Biochemist: The target is a bacterial DUF2393 domain-containing protein, possibly just one domain of it.

Target sequence: MKIFIILLILGAGGYYGYQEFLDTSGTVKITGNIQVSQQGNFNINAPQLGPDLYMATISGTAKNTTNKPLKNVFIKYKVAGTGTSAIIFDLGPQQQMNFTTIGVQTQSKNPPFFLDNVLFEESN

Starting minibinder: DDELRLRLEEARDTFEEAARNAPGNERARRVDERAVRELARLLRLVDRGEIDPREAQRRFREIYQEYQQRQAAAQ

A model of the two together, with the target as the first chain:
Amino acid sequence: MKIFIILLILGAGGYYGYQEFLDTSGTVKITGNIQVSQQGNFNINAPQLGPDLYMATISGTAKNTTNKPLKNVFIKYKVAGTGTSAIIFDLGPQQQMNFTTIGVQTQSKNPPFFLDNVLFEESN
Amino acid sequence: DDELRLRLEEARDTFEEAARNAPGNERARRVDERAVRELARLLRLVDRGEIDPREAQRRFREIYQEYQQRQAAAQ
């Protein structure tokens, strides 16, 4: 029963969490969705003695919209007030790459999140 | 060189925050802590000027790639 409900929540959360963002310079276009799963060794026959814990990650795509190669691309999100990032070391001209951020623990099944910043360098 | 130092600091801080938030998985926490130590060591080499910036960039990439592999194995 709980596993079925968790799968439904994950699907709905991922769909409704979809976001599109273009950095302030117009250089990198980010899309991202949140994925939330229950933490660790959940066992329905041995109830947890503390608050439920969830692991959240942001997955999506980053596209270099220019003809200049980029390096050290940091995709920075806030998830329930906690900062997290994904790093793309090389993002060539017009290249799109997938990313997944470092996981964030949260007590919320549906933590608020937003794209905080996109940092990058031009490769020369 | 200053740009690379800032990126190494940002990465270290990100892994440090992940470790402090203590996932319910001890293996995953140890992987985060290892990444913090490796980045801190690399950052010290950069601060002292003891490593060529290109080599530092290469090691930075290796640390992150190894981190991703270790995290996948710890799940």

Structural biologist: Every structure and binding outcome here is a prediction from a modelled interface, not a measurement.

Biochemist: If the first step swaps in E10L, does the binder hold onto the target any differently?

Structural biologist: Yes, it is predicted to lose some hold. Glu10, in the binder's first helix, rests against the target's Phe74. Leucine does too, and binder Arg7 gains hydrogen bonds to the target backbone at Asn72 and Phe120, so the contacts don't explain the drop. The starting design remains the reference, the best so far.

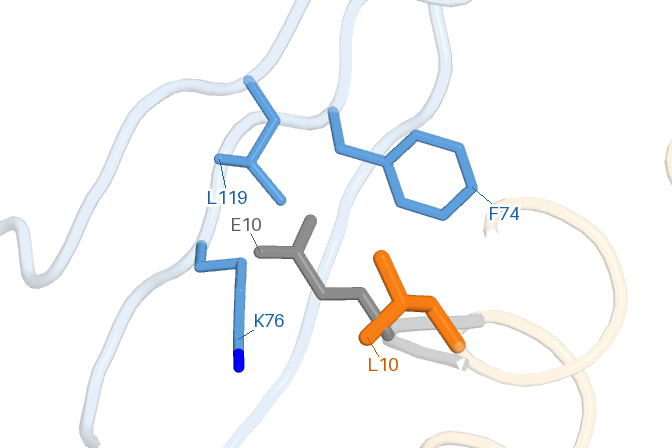
E10L near target Phe74, Lys76 and Leu119, with the old side chain gray, the new one orange and target residues blue. In every panel, a dashed line is a polar contact in that particular model; the description keeps to bonds found in a majority of the models.

Biochemist: Does Y67L make it a better or a worse binder?

Structural biologist: Neither; predicted binding stays comparable. In the binder's third helix, leucine takes over tyrosine's contact with target Ile102, which suggests that an aliphatic side chain can serve here. Binder Thr14 loses touch with Ile102, while binder Tyr64, Gln68 and Gln71 gain contacts with target Ala86, the Thr100 backbone and Ile102, respectively. The reference keeps Tyr67.

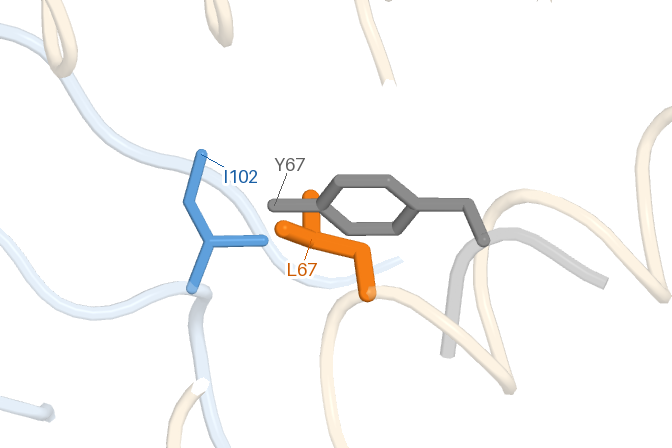
Y67L beside target Ile102.

Biochemist: What is the net effect of Y64E on binding?

Structural biologist: A large predicted loss, with no reliable bound arrangement. Tyr64, in the third helix, lies against target Ile87 and Phe89 and hydrogen-bonds to the Ile87 backbone. Glutamate probably fails to cover that hydrophobic patch, and burying its charge there would be costly. Tyr64 stays.

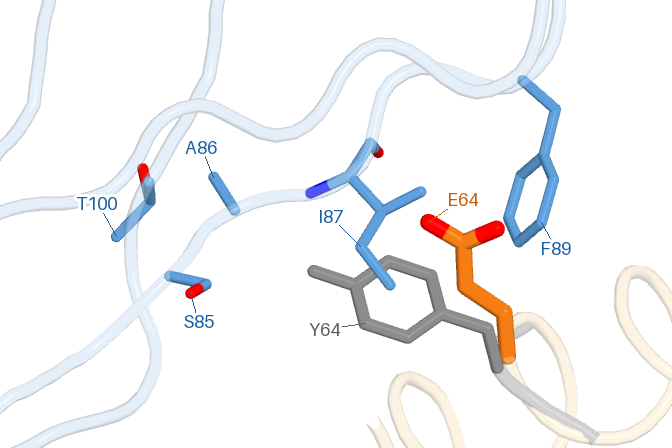
Y64E laid onto the earlier design's pose, near target Ala86, Ile87 and Phe89.

Biochemist: With E10R swapped in, does the hold change?

Structural biologist: Yes, the predicted hold is far weaker, and the model cannot place the binder with confidence. The original Glu10 touches target Phe74, with target Lys76 nearby. Arginine may be too bulky for that spot, or its positive charge may repel the lysine. The replacement is dropped.

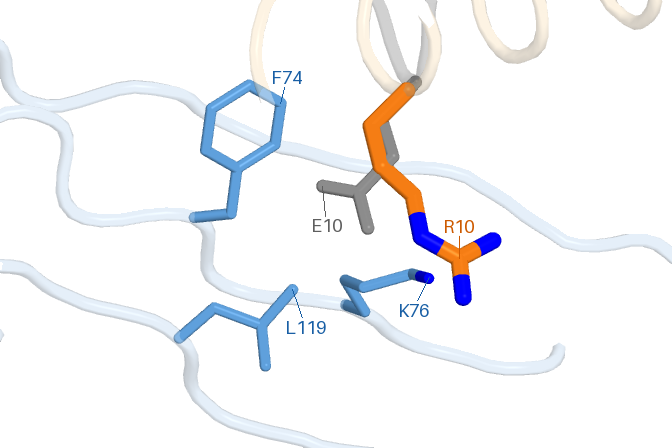
E10R laid onto the earlier design's pose, near target Phe74, Lys76 and Leu119.

Biochemist: Is Q71N/Q75S a better or a worse binder?

Structural biologist: A better one, by prediction, and it becomes the reference. Binder position 71 is late in the third helix and position 75 is at the chain's end. Neither has a steady target contact before or after, so the contacts offer no explanation, and neither replacement can be credited alone.

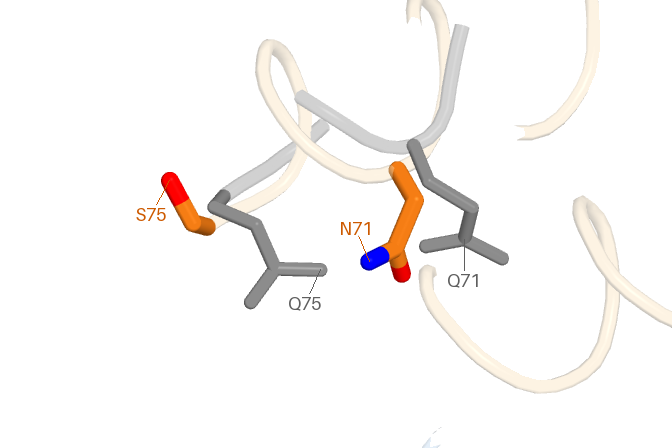
Q71N/Q75S, with no target residue close enough to be drawn.

Biochemist: What net effect does T14G have on that reference?

Structural biologist: A large loss in computed binding. Thr14, in the first helix, fits against target Thr84 and Ile102, whereas glycine only grazes Ile102. Binder Pro23 gains contact with target Gln105, evidently without compensating. Removing the side chain probably leaves a gap, and glycine can also destabilize a helix. Thr14 stays.

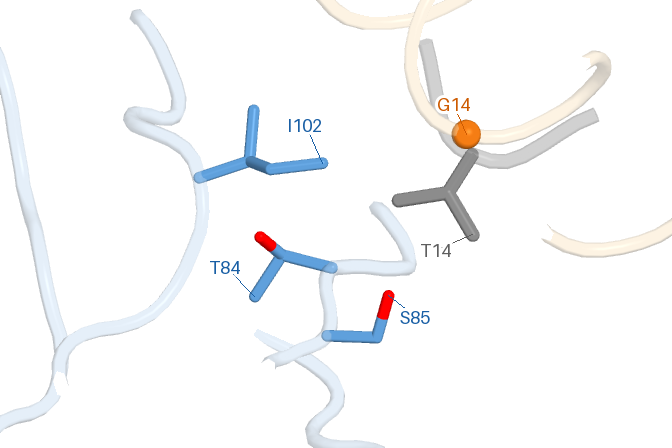
T14G near target Thr84, Ser85 and Ile102.

Biochemist: If E10L goes into the current reference, does it hold any differently?

Structural biologist: Not really; the prediction is about the same. In this reference, binder Glu10 touches target Phe74 and also forms a salt bridge with target Lys76. Leucine gives up the bridge but lies against both residues, perhaps an even trade. The reference is unchanged.

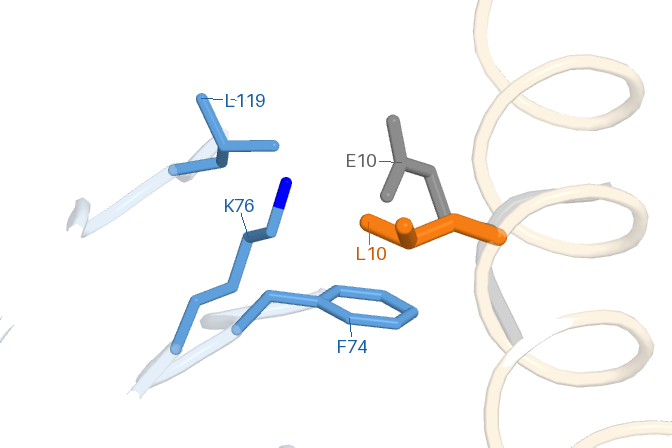
E10L near target Phe74, Lys76 and Leu119.

Biochemist: Does P23L/Y67K give a better or a worse binder?

Structural biologist: A far worse one in the prediction, with no dependable pose. In the reference, Pro23 in a binder loop just brushes target Gln105, and binder Tyr67 leans on target Ile102. Lysine could put an unwelcome charge beside that isoleucine, or leucine could upset the loop; the pair doesn't tell us which. Neither is kept.

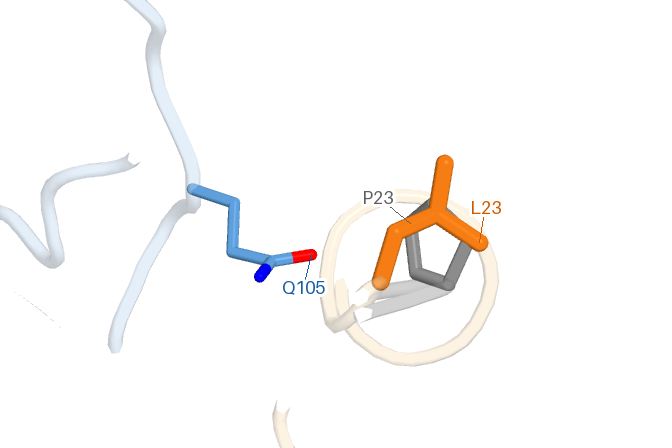
P23L near target Gln105.

Biochemist: What is the net effect of F60L?

Structural biologist: A large predicted loss, leaving the binder's placement uncertain. Phe60, in the third helix, nestles among target Phe74, Ile87 and Phe89. Leucine is hydrophobic too, so I infer that this cluster needs the size or flat aromatic face of phenylalanine. The reference keeps Phe60.

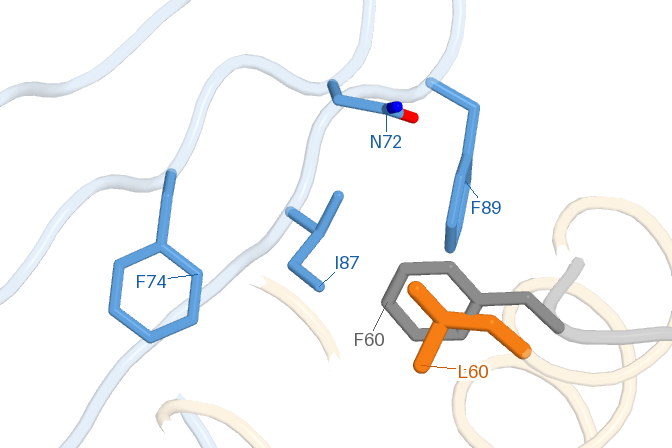
F60L among target Asn72, Phe74, Ile87 and Phe89.

Biochemist: Does swapping in R61M alter the hold?

Structural biologist: Yes, the modelled hold falls sharply, and no convincing complex emerges. Arg61, also in the third helix, lies along target Phe89 and forms a salt bridge with target Asp90. Methionine can mimic arginine's hydrocarbon stem but not its charged tip, which is probably what this loop of the target needs. Arg61 stays.

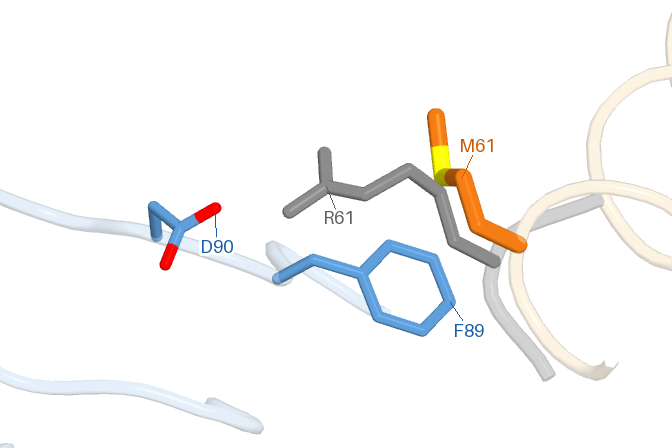
R61M laid onto the earlier design's pose, beside target Phe89 and Asp90.

Biochemist: Is the binder better or worse with P23T?

Structural biologist: Better, as predicted, so this is the new reference. Where the loop's proline only skims target Gln105, threonine hydrogen-bonds to it, and the backbone of binder Asn21 gains a hydrogen bond to the same glutamine. A small polar residue, free of proline's ring, may let the loop fit that amide more closely.

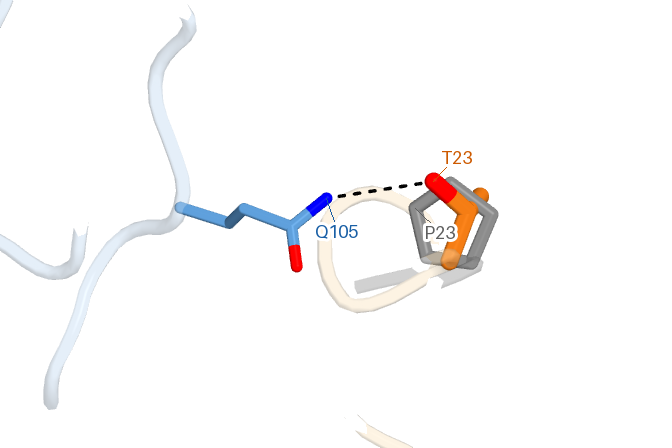
P23T beside target Gln105.

Biochemist: What is the net effect of R7N/Y64M?

Structural biologist: A large loss in expected binding, without a trustworthy pose. In the reference, Arg7 of the first helix contacts target Asn72, Phe74 and Glu121, forming a salt bridge with the last. Binder Tyr64 covers target Ile87, Phe89 and Ile102 and hydrogen-bonds to the Ile87 backbone. Losing its ring is a plausible cause, given Y64E, but the short, polar asparagine could contribute too. Both are dropped.

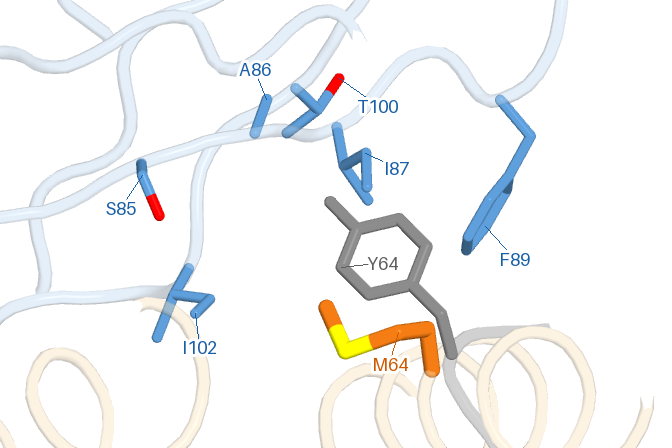
Y64M near target Ile87, Phe89 and Ile102.

Biochemist: If we swap in R7L, does the binder hold on differently?

Structural biologist: Yes, it is predicted to hold on better, and it becomes the reference. Leucine gives up the salt bridge with target Glu121, keeps target Asn72 and Phe74, and reaches target Ile87. Hydrophobic fit seems to matter more here than charge. The first helix's other contacts shift too: binder Thr14 leaves Ile102, meets Lys76 and hydrogen-bonds to Ser85, while binder Ala11 and Glu17 lose contact with Phe74 and Thr82, respectively.

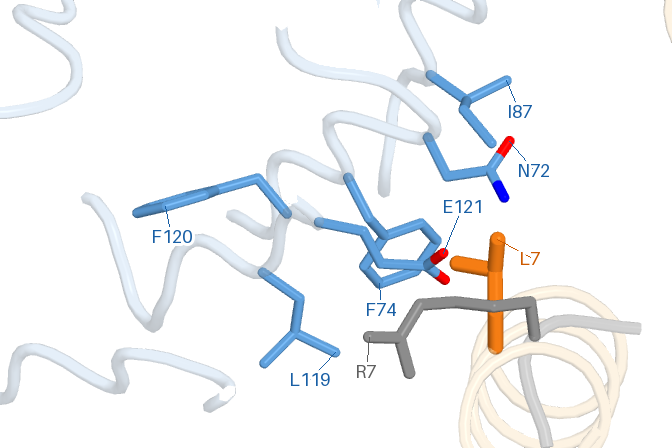
R7L near target Asn72, Phe74, Ile87 and Glu121.

Biochemist: Does T14G/Q65E make a better or a worse binder?

Structural biologist: A far worse one, computationally. Binder Thr14 sits against target Lys76, Thr84 and Ser85, hydrogen-bonding to the serine; glycine manages only a faint contact with target Ile102. Binder Gly24 also loses its backbone hydrogen bond to Gln105, though binder Glu17 regains Thr82. Position 65, in the third helix, has no steady target contact either way. Since T14G alone was very damaging earlier, it is the likely cause. Neither is kept.

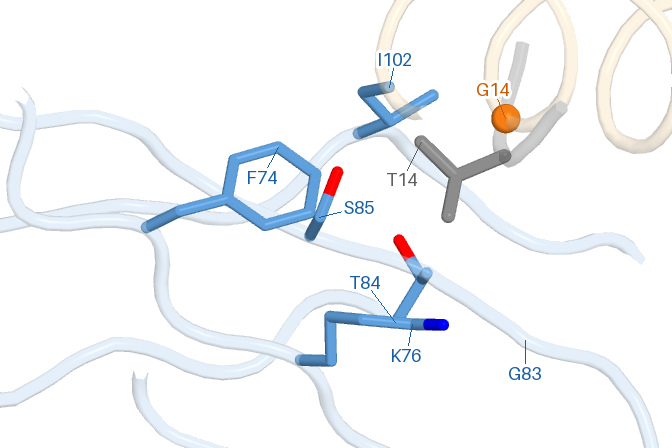
T14G near target Lys76, Thr84, Ser85 and Ile102.

Biochemist: What is the net effect of E10L now that the reference carries Leu7?

Structural biologist: Essentially none on predicted binding. Both side chains touch target Phe74. Binder Leu7 loses Ile87, binder Thr14 trades Lys76 for Ile102, binder Glu17 picks up Thr82, and binder Tyr64 regains its hydrogen bond to the Ile87 backbone. Leucine offers no advantage at position 10 in any of these backgrounds, and Glu10 stays.

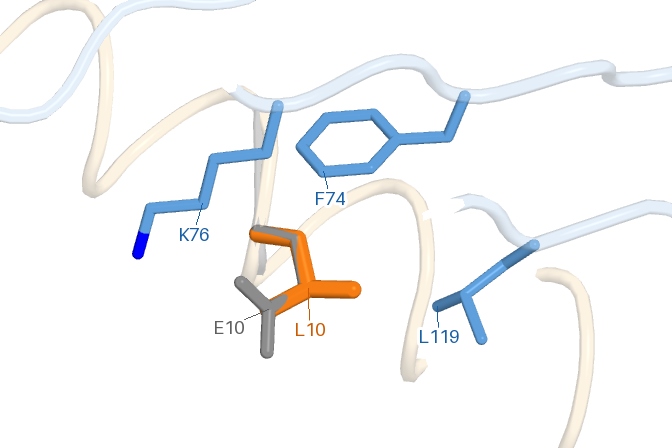
E10L near target Phe74, Lys76 and Leu119.

Biochemist: With E3A swapped in, is the hold any different?

Structural biologist: Not really; the computed hold is much as before. Glu3, early in the first helix, touches target Phe4 and Glu121, close to the latter's negative charge. Alanine removes that pairing of like charges and still touches Glu121, but loses Phe4. The effects may cancel, or both may be minor. The reference keeps Glu3.

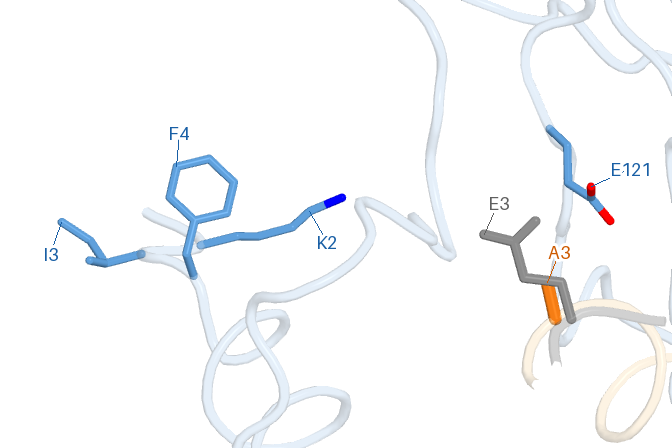
E3A near target Phe4 and Glu121.

Biochemist: Which design comes out best overall?

Structural biologist: The one carrying R7L/P23T/Q71N/Q75S. It is predicted to bind far better than the starting design, and its modelled interface is confident.

Final sequence: DDELRLLLEEARDTFEEAARNATGNERARRVDERAVRELARLLRLVDRGEIDPREAQRRFREIYQEYQQRNAAAS

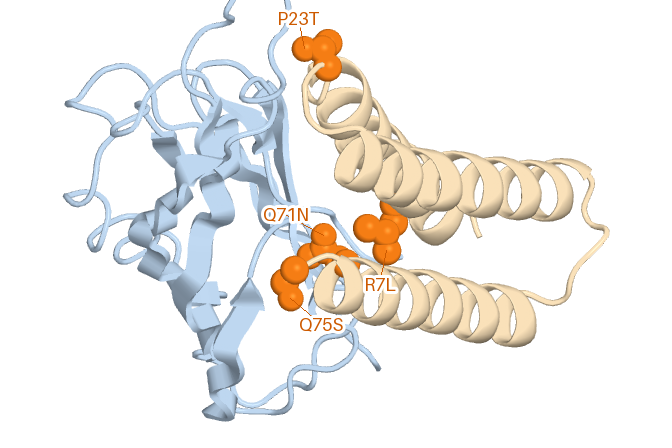
The whole final complex, with the target pale blue, the binder pale orange and side chains that differ from the start as orange spheres.

Biochemist: So what does this target want from a binder?

Structural biologist: The predictions favor covering the target's hydrophobic patch of Phe74, Ile87 and Phe89, with phenylalanine at binder position 60, tyrosine at 64 and leucine at 7. Tyr64's hydrogen bond comes and goes between models, so its ring looks like the steadier contribution. At the patch's edge, binder Arg61 supplies a positive partner for target Asp90.

They also favor threonine at binder position 14, against target Thr84 and Ser85, and at 23, in the loop facing target Gln105. In the final model, that loop bonds to Gln105 through the backbones of Asn21 and Gly24, so Thr23 may help mainly by shaping it. Binder Phe15 and Tyr67 cover target Ile102. Leucine is tolerated at 67, as is alanine at 3, while the gain from Asn71 and Ser75 remains unexplained.

What the predictions advise against in the binder is shrinking Phe60 to leucine, putting glutamate at 64, removing the charge at 61, stripping 14 down to glycine, or placing arginine at 10, near target Lys76.